Biochemist: The target is the ATP-dependent Clp protease adapter protein ClpS, from unclassified Planctomycetota.

Target sequence: MPGTIVLDEPETVDEERLAPLWKVICHDDPITTMEFVVDMLTKIFRQPMPRAMELMLRVHMQGSAVIGLWPESVARKKVNRAHAMARAQLFPLTLSLEKDE

Starting nanobody, numbered sequentially along the chain: QVQLQESGGGLVQAGGSLRLSCAASGRTSSTYTMGWFRQAPGKEREFVAAISLSLGFTYDADSVKGRFAISRDNAKNTVYLQMNSLKPEDTAVYYCAASTSGRFGFRAEEYDYWGQGTQVTVSS

Structural biologist: All structures and outcomes here are computed, and none has been confirmed by experiment.

Biochemist: The first design makes the change Y32->W in the binder's CDR1. What happens?

Structural biologist: Y32 only grazes the target's M34. Tryptophan ranks better, and this design becomes the reference. W32 has no consistent contact with the target, so the contacts don't explain the gain.

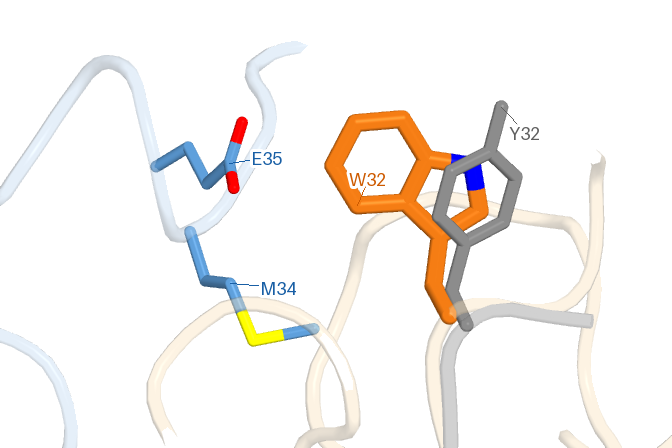
Y32->W near target M34 and E35, with the old side chain gray, the new one orange and target residues blue. Dashes in these pictures mark polar contacts in a single prediction; the text follows the consensus of the predictions, so the two can differ.

Biochemist: What about R103->W in CDR3?

Structural biologist: R103 forms a salt bridge with the target's D28, hydrogen bonds to H60 and the D29 backbone, and rests against P30 and H60. Predicted binding is far weaker, and the binder cannot be placed reliably. Tryptophan probably lacks the charge and flexible reach this acidic loop favors.

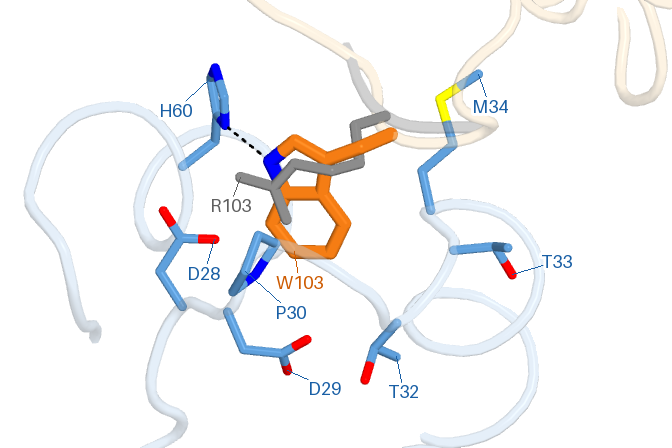
R103->W with target D28, D29, P30, T32, T33, M34 and H60.

Biochemist: And S101->Y, G102->L and F106->R together, all in CDR3?

Structural biologist: S101 brushes the target's T33, G102 makes a backbone-to-backbone hydrogen bond with M34, and F106 lies against H60 and M61. The design ranks far worse, with no dependable binding position. Added bulk or the lost ring could be responsible, but the changes can't be separated.

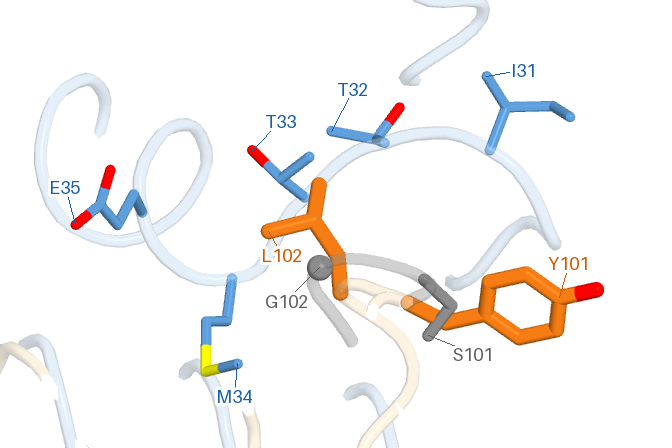
G102->L and S101->Y laid onto the earlier pose, with target I31, T32, T33, M34 and E35.

Biochemist: What does F57->Y do in CDR2?

Structural biologist: The binder's F57 sits against M53 and L57 on a target helix. The change is predicted to be very harmful, leaving the binder's placement uncertain. A hydroxyl may be awkward to accommodate in this setting, though the contacts offer no explanation.

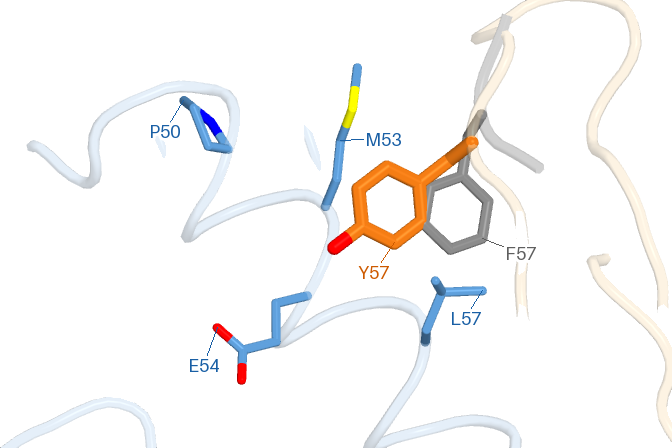
F57->Y with target P50, M53, E54 and L57.

Biochemist: Suppose F57->Y comes with G105->A and F106->Y in CDR3?

Structural biologist: In the reference, F57 meets the target's M53 and L57, G105 skims H60, and F106 contacts H60 and M61. This design is far superior by the score and becomes the reference, with W32 retained.

Both tyrosines keep their predecessors' partners, while A105 has no lasting contact. The binder's F104 gains packing against target M56 and loses its backbone hydrogen bond to H60. Perhaps CDR3 settles differently against the helix, but no single change can take the credit.

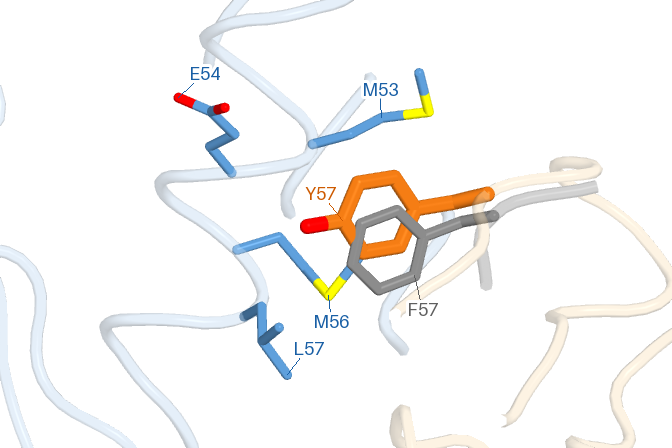
F57->Y with target M53, E54, M56 and L57.

Biochemist: What if Y57->F reverses just one of those changes?

Structural biologist: Y57 leans on the target's M53 and L57. Without its hydroxyl, the design ranks far worse. Phenylalanine touches the same residues, but the binder's R103 stops packing against target H60, and F104 regains its backbone bond there. So tyrosine is favored alongside A105 and Y106, although it is disfavored without them. The positions appear coupled.

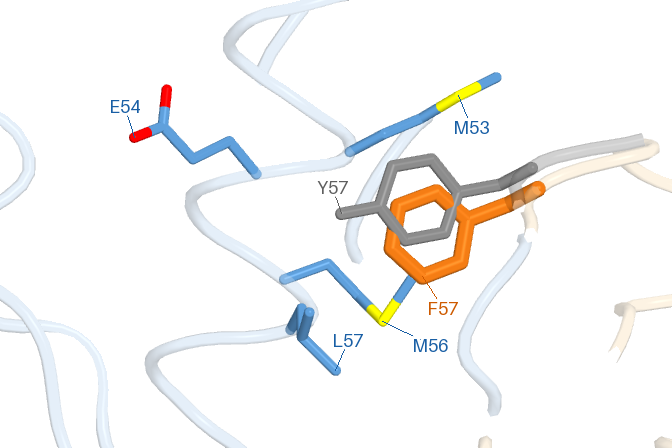
Y57->F with target M53, E54, M56 and L57.

Biochemist: How does F104->I in CDR3 fare?

Structural biologist: F104 nestles among the target's M34, M56 and L57. Predicted binding is much weaker with isoleucine, which touches M34 and H60. The binder's L55 picks up target V38, and R103 picks up I31 and the T32 backbone, but S52 loses M34 and S54 loses its hold on E35. The smaller, branched side chain probably fills this hydrophobic patch poorly, letting the binder shift.

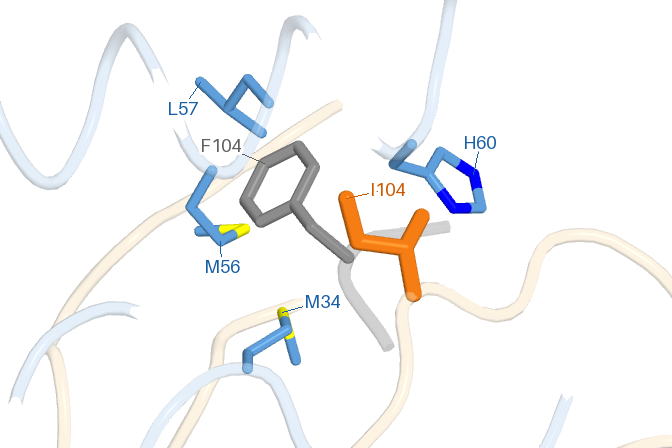
F104->I with target M34, M56, L57 and H60.

Biochemist: And G102->M?

Structural biologist: G102 hydrogen bonds to the target's M34, backbone to backbone. Methionine is far inferior by the score. It keeps that bond and adds contact with T33, while the binder's Y57 reaches target E54 and F104 bonds to H60 through its backbone. However, S52 leaves M34 and F104 leaves M56. Making room for a side chain seems to disturb the surrounding packing.

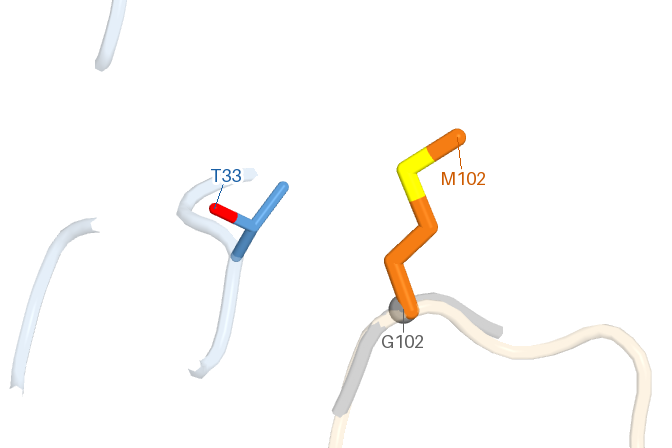
G102->M with target T33.

Biochemist: What comes of combining S54->D and Y59->L in CDR2 with F104->W?

Structural biologist: The binder's S54 touches and hydrogen bonds to target E35, Y59 covers L57 and M61, and F104 contacts M34, M56 and L57. The combination is predicted to be very harmful.

The binder adopts a different pose. D54 has no stable partner, L59 meets target Q62, and W104 touches G63 and makes backbone bonds with H60 and M61. Repulsion between D54 and E35 is plausible, as is a poor fit for tryptophan, but neither is isolated.

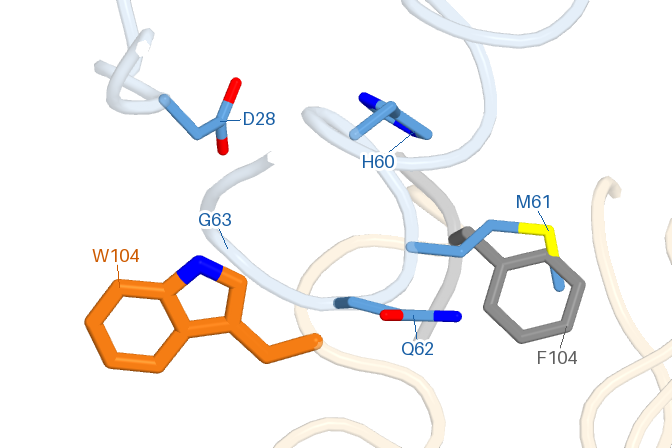
F104->W, with the old binder laid onto the new pose, near target D28, H60, M61, Q62 and G63.

Biochemist: What about Y59->R alone?

Structural biologist: Y59 lays its ring over the target's L57 and M61. With arginine the design ranks much worse, and no trustworthy pose emerges. Those nonpolar residues likely suit an aromatic face better than a flexible, charged chain.

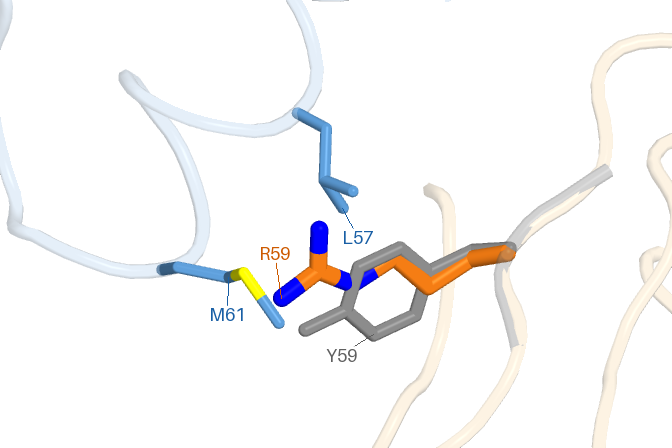
Y59->R laid onto the earlier pose, with target L57 and M61.

Biochemist: How does G102->I compare with the reference?

Structural biologist: Glycine again supplies the backbone bond to target M34. Predicted binding is far weaker, and the complex has no reliable arrangement. Isoleucine branches next to the backbone and may crowd this close approach, consistent with the leucine and methionine designs.

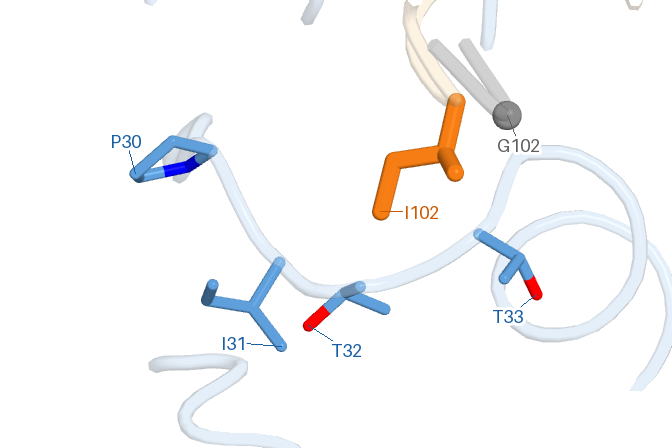
G102->I with target P30, I31, T32 and T33.

Biochemist: Take S30->H and T31->I in CDR1, together with Y57->T. What then?

Structural biologist: S30 lightly touches the target's E35, T31 grazes M34 and E35, and Y57 presses against M53 and L57. By the score, the design is greatly inferior.

Neither new CDR1 residue holds a contact, and T57 only skims target M53, M56 and L57. The binder's W32 gains E35, and R103 and F104 gain hydrogen bonds with H60, but Y59 loses L57, F104 loses M56 and Y106 loses H60. Removing the ring may loosen packing along the helix, though the CDR1 changes could contribute.

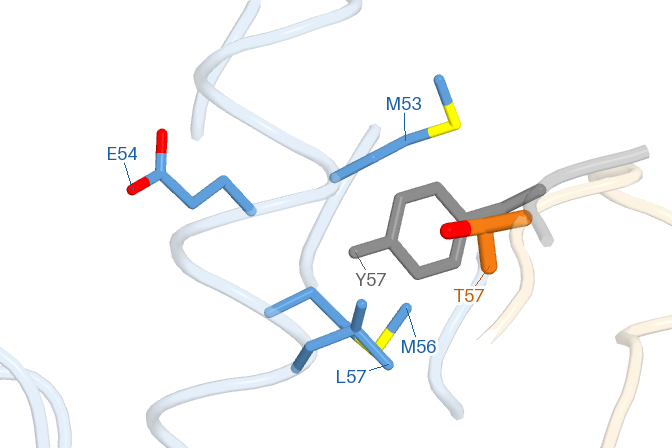
Y57->T with target M53, E54, M56 and L57.

Biochemist: And L55->F in CDR2?

Structural biologist: L55 rests on the target's M34 and E35. The change is predicted to be strongly harmful. Phenylalanine keeps both partners and adds V38 and M53, yet the binder's Y59 loses target L57. The larger ring may nudge CDR2 out of place, so touching more residues need not mean fitting better.

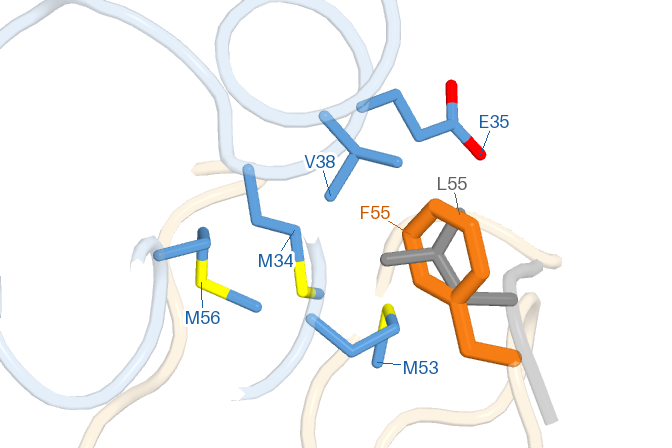
L55->F with target M34, E35, V38, M53 and M56.

Biochemist: What does Y106->W do?

Structural biologist: Y106 lies against the target's H60 and M61. Tryptophan ranks far worse. It stays on M61 but trades packing against H60 for a hydrogen bond to that residue's backbone. The binder's F104 also loses target M56, and E110 loses its hydrogen bond to H60. The bigger ring system probably displaces neighboring parts of CDR3.

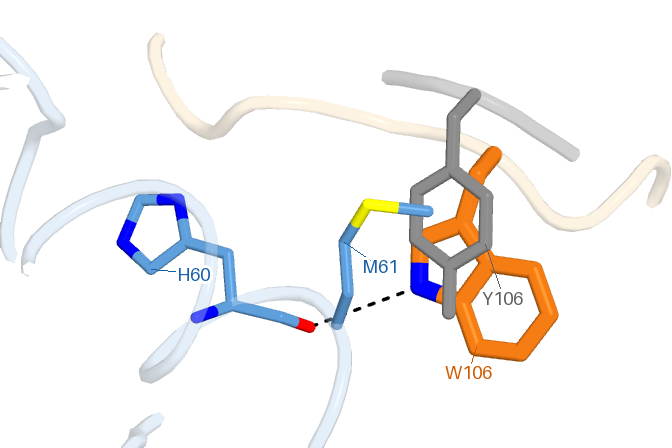
Y106->W with target H60 and M61.

Biochemist: How about Y57->K?

Structural biologist: The tyrosine covers target M53 and L57. With lysine, predicted binding is much weaker and the binder's position is unresolved. Although the target's acidic E54 is nearby, a positive charge apparently cannot replace the ring's broad contact.

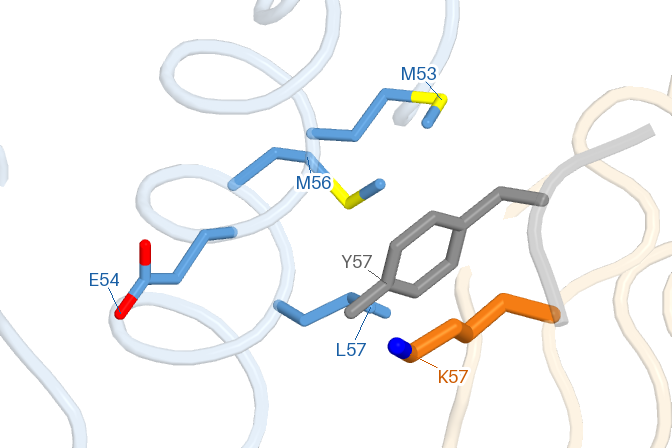
Y57->K with target M53, E54, M56 and L57.

Biochemist: And R103->K?

Structural biologist: R103 pairs with the target's D28, hydrogen bonds to the D29 backbone and touches P30 and H60. Lysine is predicted to be helpful, and this design becomes the reference. It keeps the D28, D29 and H60 interactions, gives up P30 and adds a hydrogen bond to the T32 backbone. Its compact charged tip may fit the loop's oxygen atoms better, while preserving the charge that tryptophan lacks.

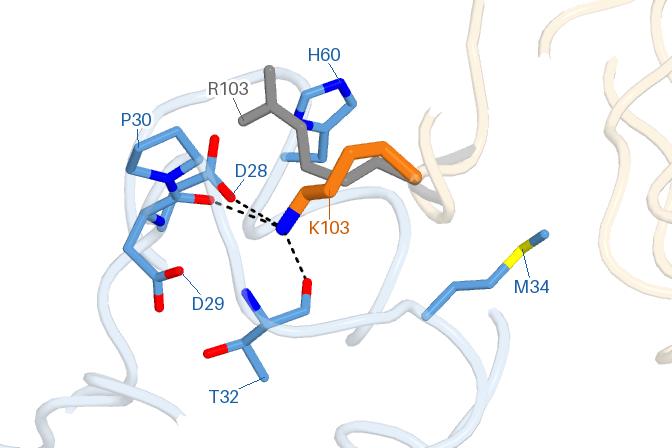
R103->K with target D28, D29, P30, T32, M34 and H60.

Biochemist: What happens with Y59->E, G102->W and Y106->F together?

Structural biologist: Y59 contacts the target's L57 and M61, G102 bonds to the M34 backbone, and Y106 meets H60 and M61. The design ranks far worse and yields no credible pose. Charge at binder position 59 and bulk at 102 echo earlier losses, but the part played by Y106->F is unknown.

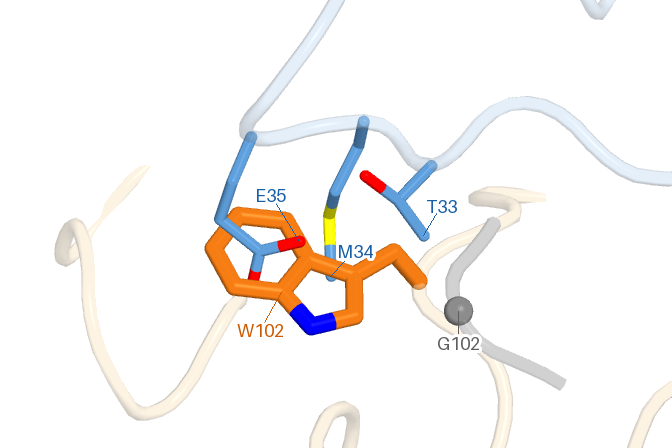
G102->W laid onto the earlier pose, with target T33, M34 and E35.

Biochemist: Which design is best overall?

Structural biologist: The one carrying Y32->W, F57->Y, R103->K, G105->A and F106->Y. It ranks far better than the start, and its interface is predicted with confidence.

Final sequence: QVQLQESGGGLVQAGGSLRLSCAASGRTSSTWTMGWFRQAPGKEREFVAAISLSLGYTYDADSVKGRFAISRDNAKNTVYLQMNSLKPEDTAVYYCAASTSGKFAYRAEEYDYWGQGTQVTVSS

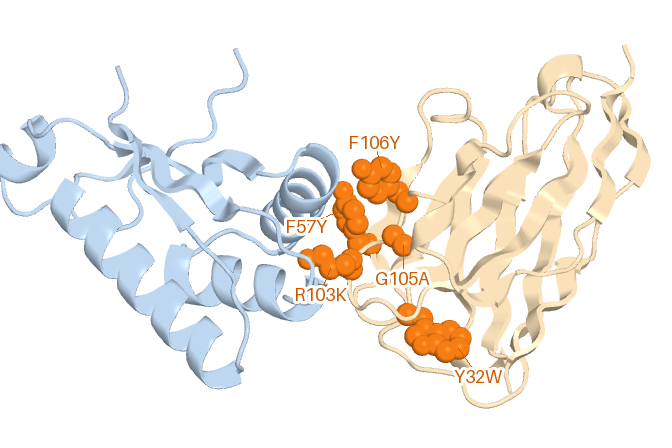
The whole final complex, with the target pale blue, the binder pale orange and side chains that differ from the start as orange spheres.

Biochemist: So what does this target want from a binder?

Structural biologist: The predictions favor aromatic rings along the target's helical surface: Y57 on M53 and L57, Y59 on L57 and M61, F104 among M34, M56 and L57, and Y106 on H60 and M61. Tyrosine at binder position 57 is favored only in the company of A105 and Y106.

At the target's acidic loop they favor a positive charge, with K103 preferred to arginine for reaching D28 and the nearby backbone. Beside it, G102 allows a close backbone bond to M34. The binder's S52, S54 and L55 provide modestly sized side chains against target M34 and E35, and E110 hydrogen bonds to H60. W32 is favored without a clear contact to explain it.

The predictions argue against bulky side chains at binder position 102, larger ones at 55 or 106, charges at 57 or 59, and losing the charge at 103 or the ring at 104. Above all, they disfavor gaining a local contact at the cost of the packing around it.